# Recognition of a VapC ribonuclease surface by a three-helix minibinder

Target, the ribonuclease VapC from the TACK group: MIFVDANFLIYLNLGVKEIEGYYLKLLSEESLATNPLVLDEVIYVSKKKYGVRLEDTLDFLDNVVLPNSVVLPLTINEYRRAREVMLKYSLNPSDALHVAVMLNNSIRRILSEDTDFDRVKEVERVWLG

Starting minibinder: QTEEEYEEMKEELEEMISEYIEEDPEQPEYLFRLIAEASGDLRALRQVRIIFLVFLYLIRRRQ

Predicted structure:
């Protein structure tokens, strides 16, 4: 199982061809996980940074991401874990929440372009390799 | 029965995939390889069909 970060899903939403090929391979090889905070970031960044219409991003999430991913919950337990992760590794809050979700669900690998995850000993970052 | 269902699904899937070879040759080649690796396993072939439907959605929304 691999946790899929927002940056990968944003590139997928934009139709980046290398990302699409990697995603199809990922679907054949892995169980995919994410969380609602990733979905929030995909929606926000796709519109604000890339000018993607809201309804197009929502259709992408509903037809591609949600049918093929486990969306893991964010509870007070994830915040309590994320608090420790933020202090230990100097991660920004959203990244620390992703790590907390991963640790609380025994997920070791994250698909992310963000090299800040390389500081987290419990997590292995994967990017397009 | 199951062998018949496998071969029918395989033929239909290969026909649908081949329609996209000219537009995007890379992903159809990968999907054909996945079909070959399925080796009569209907569950594996159903997974390839799901992956093809994702590919189809992605390629159609580009246009």

## The site and the starting interface

VapC proteins are best known as the toxin halves of bacterial and archaeal toxin–antitoxin pairs. The site used here was mostly helical and came from two stretches of the target, one from L12 to S28 and the other from D56 to N68. It offered greasy side chains (L12, Y23, L24, L27, F60, V64) interspersed with charged ones, notably K17, E20 and K25.

The minibinder met this surface with its second and third helices and the loop before helix 2. In helix 3, I51, V54 and F55 covered L24 and its neighbors, Y57 lay against F60, N63 and V64, and L58 touched L12 and E20. Polar contacts lay around this core: D24 with K17, Y30 with S28, Q47 with the backbone of L27, R61 with N13, and R62 with E20.

Each mutant was compared with the best design available at that point, called the parent, which at first was the starting minibinder. All structures and outcomes were computed with a prediction model, and none has been tested by experiment.

## The leucine patch at L24 and L27

The first mutant carried two substitutions, L34->I in helix 2 and F55->V in helix 3. The pair was strongly disfavored by the calculation, and the parent was kept. In the parent, F55 lay against the target's L24, while L34 only grazed S28. The mutant gave no reliable bound arrangement, so its contacts could not be compared. Valine offers L24 much less surface than phenylalanine, which may have contributed, but the two changes were not separated.

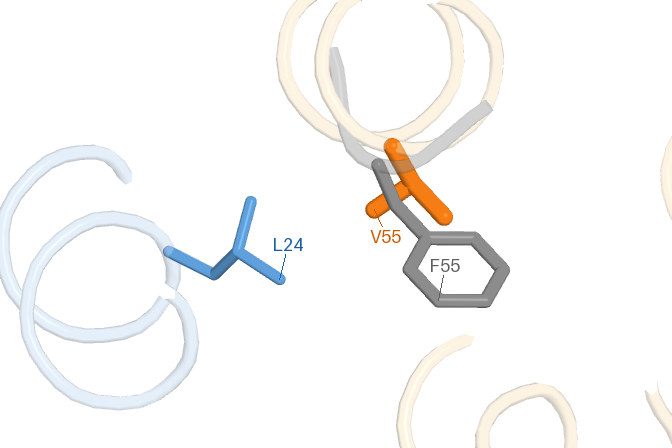
Close-up of F55->V beside target residue L24, with the old side chain in gray, the new one in orange and the target in blue. Here and below, any dashes link polar atoms that lie close in one sampled model; the text goes by what most predictions agree on, which may be fewer bonds.

The next mutant combined Q27->A in helix 2 with F55->L in helix 3. It was predicted to impair binding severely, and the parent did not change. Both original side chains rested on L24, one from each helix. The model lost its confident placement of the binder. A plausible reason is that both replacements were smaller and thinned the cover over L24, though the share of each is unknown.

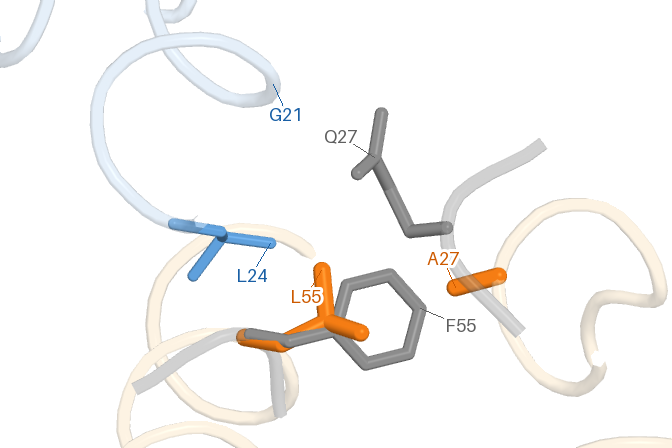
Close-up of F55->L and Q27->A, with target residues G21 and L24.

In another mutant, Q47->T and L58->M were introduced together in helix 3. The modelled interaction became plainly weaker, and the parent was retained. The Q47 side chain had hydrogen-bonded to the backbone of the target's L27, and T47 kept only a faint touch there. M58 still met L12 and E20 and also reached Y23 and L24. The shorter T47 probably cost the hydrogen bond, and the wider reach of M58 did not make up the difference.

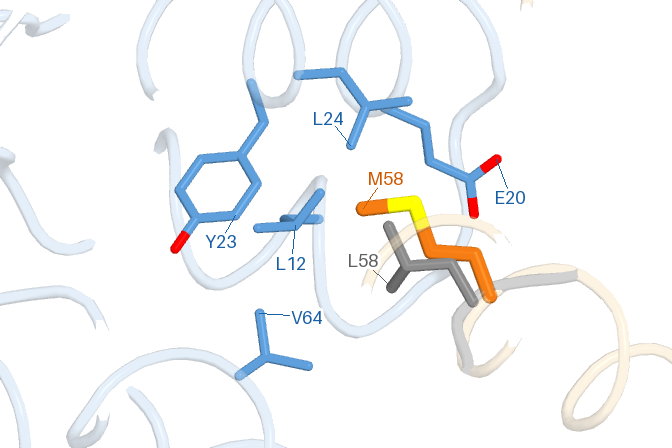
Close-up of L58->M, with target residues L12, E20, Y23, L24 and V64.

## Along helix 3, from I51 to R62

Y57->H and R61->A were tested as a pair near the end of helix 3. Binding was predicted to diminish greatly, so the parent stood. Y57 had packed against F60, N63 and V64 of the target, and R61 had hydrogen-bonded to N13, through both its side chain and its backbone. No dependable complex remained to inspect. Histidine is smaller and more polar than tyrosine, and alanine cannot replace arginine's hydrogen bonds, so either change could have been costly.

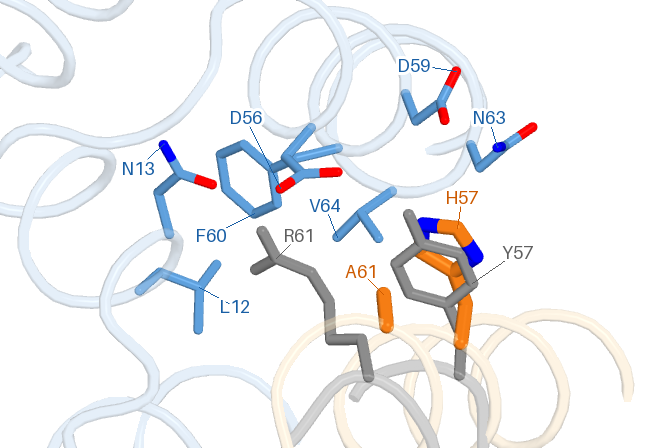
Close-up of Y57->H and R61->A, with target residues L12, N13, D56, D59, F60, N63 and V64.

The following mutant held L34->N in helix 2 and V54->I in helix 3. The calculation disfavored it by a large margin, and it was not carried forward. V54 had packed on Y23, L24 and L27, whereas L34 had little contact beyond S28. With the pose no longer confident, the contacts do not explain the loss. Asparagine's polarity at a formerly greasy position is one possible cause, since valine to isoleucine is a mild change.

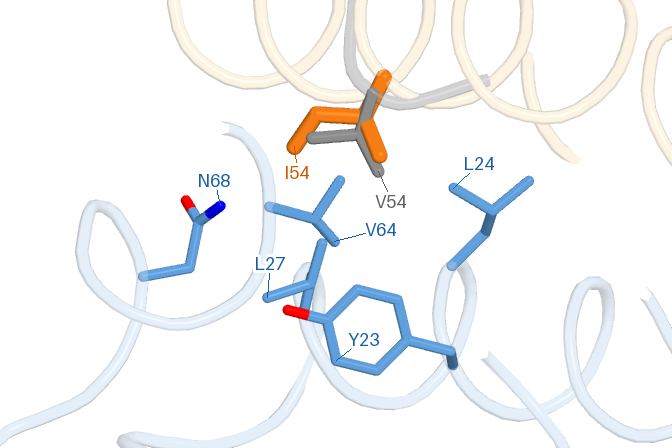
Close-up of V54->I, with target residues Y23, L24, L27, V64 and N68.

I51->M and V54->Y, one helical turn apart at most, were then made together. The modelled interaction weakened severely, leaving the parent in place. I51 had covered L24, L27 and S28, next to the patch held by V54. The mutant's binding mode could not be predicted with confidence. Tyrosine is far bulkier than valine and may not have fitted the space, but the effect of M51 cannot be set apart.

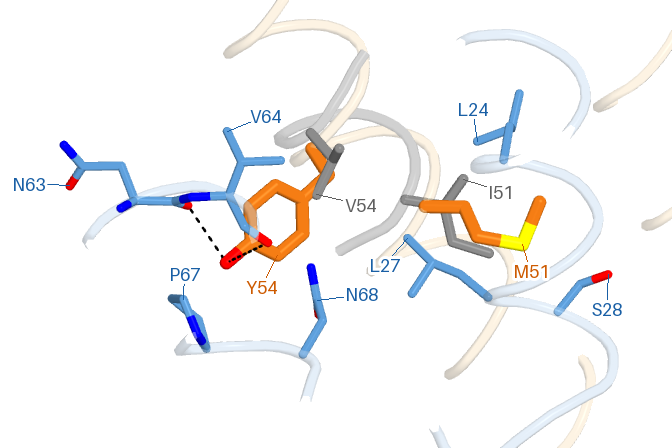
Close-up of V54->Y and I51->M, with target residues L24, L27, S28, N63, V64, P67 and N68.

Y57->L was next paired with R62->E at the end of helix 3. This mutant was predicted to bind far less well, and the parent was unchanged. R62 had formed a salt bridge with the target's E20, while Y57 had packed on F60, N63 and V64. The prediction no longer supported a defined interface. E62 would set a negative charge near the negative E20, a likely source of repulsion, and the loss of the tyrosine ring may have added to it.

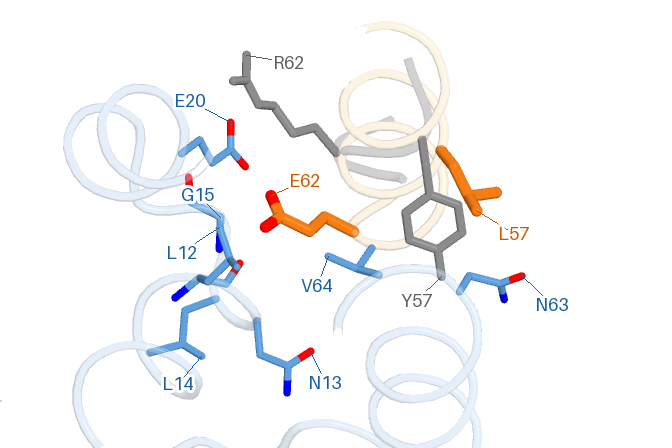
Close-up of Y57->L and R62->E, with the mutant laid onto the parent's pose and target residues L12, N13, L14, G15, E20, N63 and V64.

## Helix 2 and the loop before it

L34->F was made alone in helix 2. It was strongly disfavored by the calculation, so the parent remained. L34 had made only slight contact with S28, yet the mutant lost its confident pose altogether. The bulk of phenylalanine may have been hard to accommodate here, although the parent's sparse contacts do not account for so large an effect.

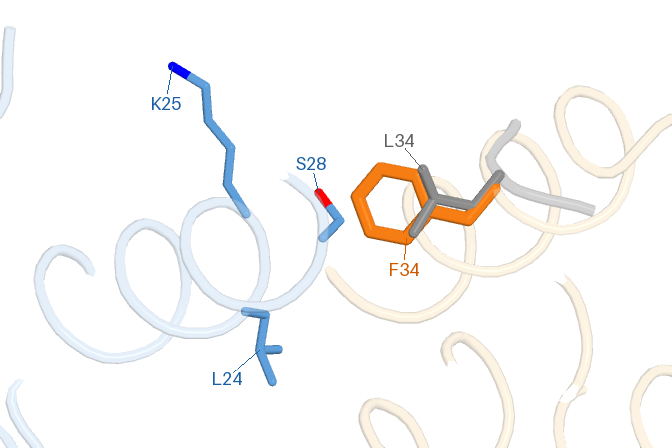
Close-up of L34->F, with target residues L24, K25 and S28.

A further mutant joined Q27->E in helix 2 to V54->M in helix 3. Predicted binding fell sharply, and the parent was kept. Q27 had rested on L24, and V54 had packed on Y23, L24 and L27. No trustworthy arrangement was left for comparison. A charged glutamate is a poorer partner than glutamine for a greasy leucine, which offers one possible reason, but M54 may equally have been at fault.

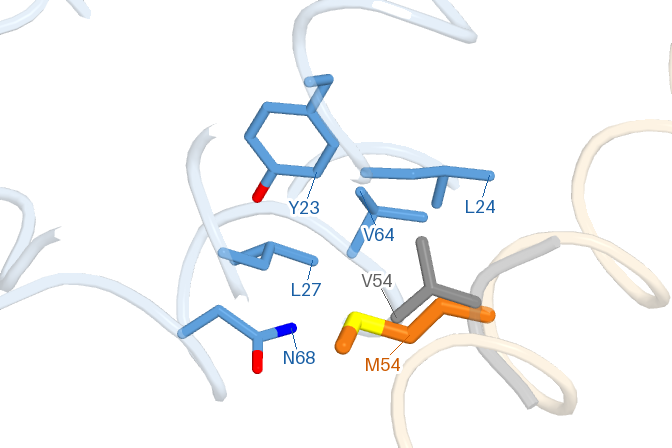
Close-up of V54->M, with the mutant laid onto the parent's pose and target residues Y23, L24, L27, V64 and N68.

D24->G in the loop and I51->R in helix 3 were combined. The pair was predicted to impair binding severely, and the parent persisted. D24 had formed a salt bridge with the target's K17, and I51 had covered L24, L27 and S28. The bound pose became uncertain. Glycine has no charge to offer K17, and arginine brings one to a largely greasy patch; the latter is perhaps the harsher change, though the pair does not prove it.

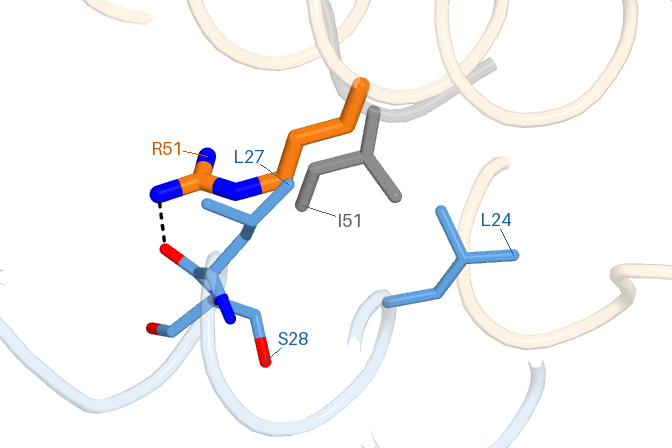
Close-up of I51->R, with target residues L24, L27 and S28.

## Around F60, S28 and K17

At position 57 of helix 3, Y57->W was tried alone. The calculation saw practically no change, and the parent was retained. W57 kept the tyrosine's packing on F60, N63 and V64 and added contact with D59. Both residues present a large aromatic surface, which probably explains why they were nearly interchangeable.

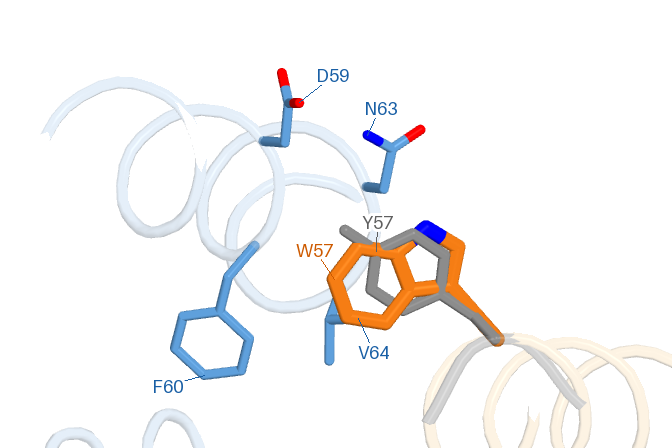
Close-up of Y57->W, with target residues D59, F60, N63 and V64.

L34->I, first seen beside F55->V, was now made on its own. The modelled interaction was plainly weaker, and the parent was not replaced. I34 touched S28 as lightly as L34 had, so the contacts do not explain the loss. The pose did survive, however, unlike that of the earlier pair, which suggests that F55->V had added to the damage there.

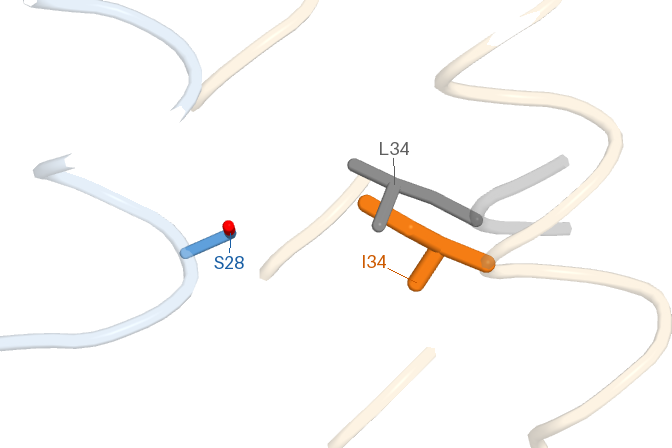
Close-up of L34->I, with target residue S28.

Q27->F in helix 2 and I51->S in helix 3 were examined together. Binding was predicted to diminish greatly, and the parent was left as it was. Q27 had lain on L24, and I51 on L24, L27 and S28. The mutant yielded no settled complex. Serine is small and polar, so it probably left the leucines poorly covered, but any harm from F27 remains unresolved.

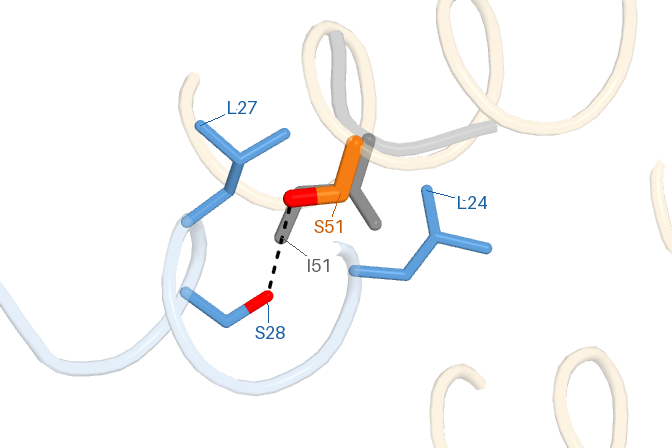
Close-up of I51->S, with target residues L24, L27 and S28.

In the loop, D24->E was made alone. Its predicted effect on binding was negligible, and the parent stayed. D24 had formed a salt bridge with K17, whereas the longer E24 kept its negative charge but made only marginal contact. This salt bridge therefore seems to have contributed little to the modelled interaction.

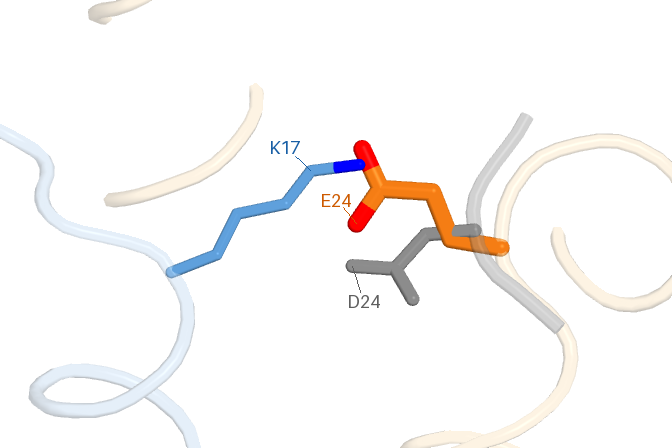
Close-up of D24->E, with target residue K17.

## Position 58, between L12 and V64

L58->F was introduced alone in helix 3. It was predicted to boost binding greatly, and this mutant became the new parent. L58 had packed on L12 and E20; F58 kept both and extended to Y23, L24 and V64. Nearby, Y57 gained a hydrogen bond to D59, while R61 gained a salt bridge with E20 and a hydrogen bond to the backbone of L12, losing its bond to the N13 side chain. The larger aromatic ring probably covered more of the greasy surface.

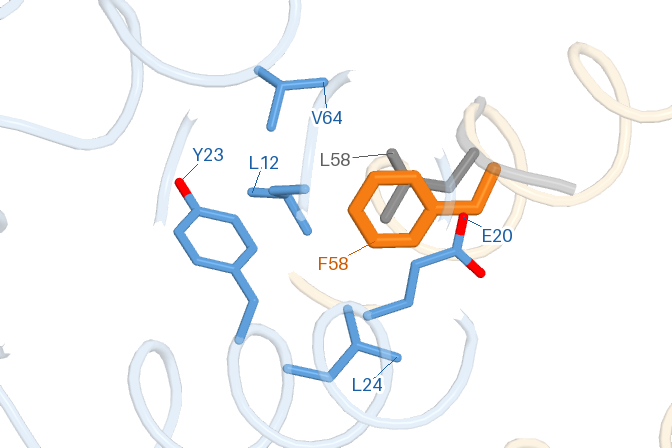
Close-up of L58->F, with target residues L12, E20, Y23, L24 and V64.

On this new parent, F58->G was paired with R61->Y. The calculation disfavored the mutant strongly, and the F58 design remained the parent. F58 had spanned L12, E20, Y23, L24 and V64, and R61 had bonded to E20 and to the backbones of L12 and N13. Confidence in the complex was lost. Glycine removes the whole ring and tyrosine lacks arginine's positive charge, so both changes could have contributed.

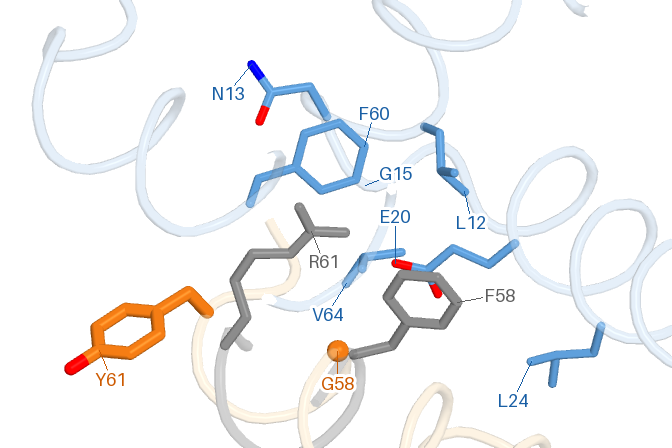
Close-up of R61->Y and F58->G, with the mutant laid onto the parent's pose and target residues L12, N13, G15, E20, L24, F60 and V64.

E23->D in helix 1 and Y30->F in helix 2 were then added together to the F58 parent. The pair was favored by the calculation, a plain gain, and the mutant became the parent. Residue 23 had no steady contact with the target before or after. Y30 had packed on K25 and hydrogen-bonded to S28; F30 gave up that bond, still packed on K25 and gained L24. The less polar ring may suit L24 better, but the contribution of D23 was not isolated.

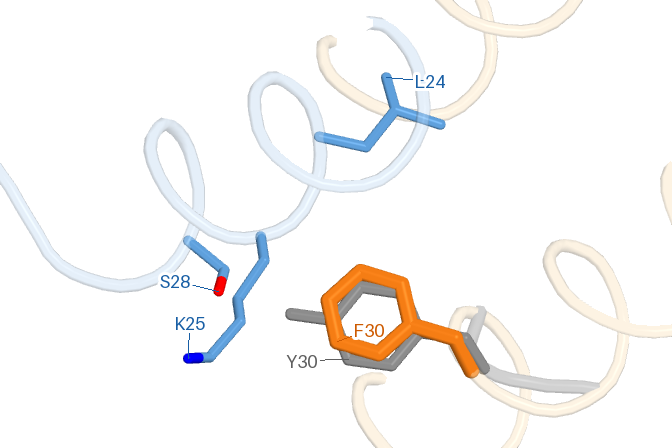
Close-up of Y30->F, with target residues L24, K25 and S28.

With D23 and F30 in place, F58->V was tested alone. It was predicted to impair binding severely, and the parent was kept. F58 had packed on L12, E20, Y23, L24 and V64, but the valine mutant had no confidently predicted pose. Since valine is also greasy, the loss of size and of the aromatic ring is the likelier reason.

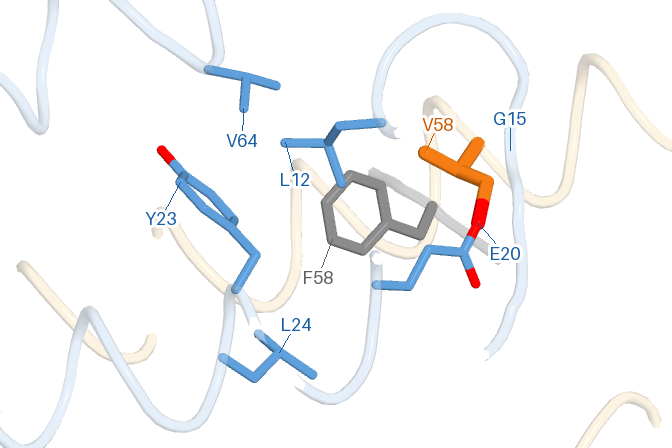
Close-up of F58->V, with target residues L12, G15, E20, Y23, L24 and V64.

## The best design

The best design overall carried L58->F, E23->D and Y30->F, and was predicted to bind far better than the starting minibinder: QTEEEYEEMKEELEEMISEYIEDDPEQPEFLFRLIAEASGDLRALRQVRIIFLVFLYFIRRRQ

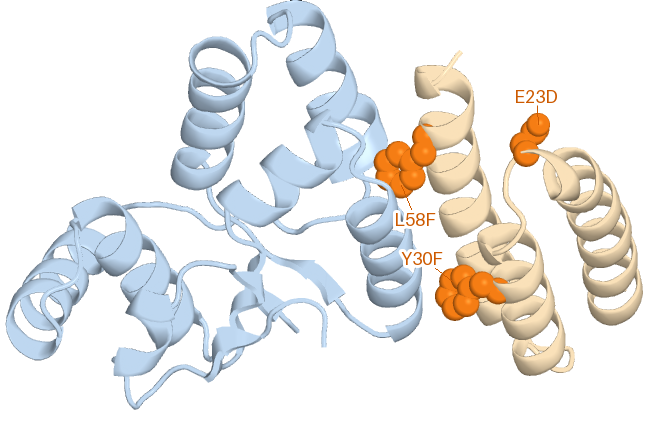
The whole final complex, with the target in pale blue, the binder in pale orange and the side chains that differ from the start as orange spheres.

## What this surface asks of a binder

The predictions favor a greasy helix 3 laid over L24, with position 58 as its clearest anchor. Phenylalanine there bridged L12, Y23, L24 and V64. Valine alone was severely disfavored, glycine failed alongside a change at R61, and methionine gave no net gain when Q47 was also altered. Position 57 favors a large aromatic side chain: tyrosine and tryptophan were nearly equivalent, while histidine and leucine appeared only in failing pairs.

Around L24 and L27, the safest choices were the original I51, V54 and F55. Every replacement tried at these positions belonged to a failing pair, so the evidence supports caution rather than a firm rule for each residue. The same applies to Q27. Position 34 favors leucine, since isoleucine and phenylalanine were each disfavored alone, although its contacts do not show why. At position 30, phenylalanine looks promising against L24 and K25, with the reservation that it arrived with E23->D.

Among the polar contacts, positive side chains at 61 and 62 match the negative E20, and Q47 can hold the backbone of L27; changes to these residues fared badly, but always in company. The contact between D24 and K17 appears more forgiving, as glutamate served about as well. The predictions thus advise against shrinking the residue at 58, placing charge or small polar groups against the leucine patch, and setting a negative charge beside E20.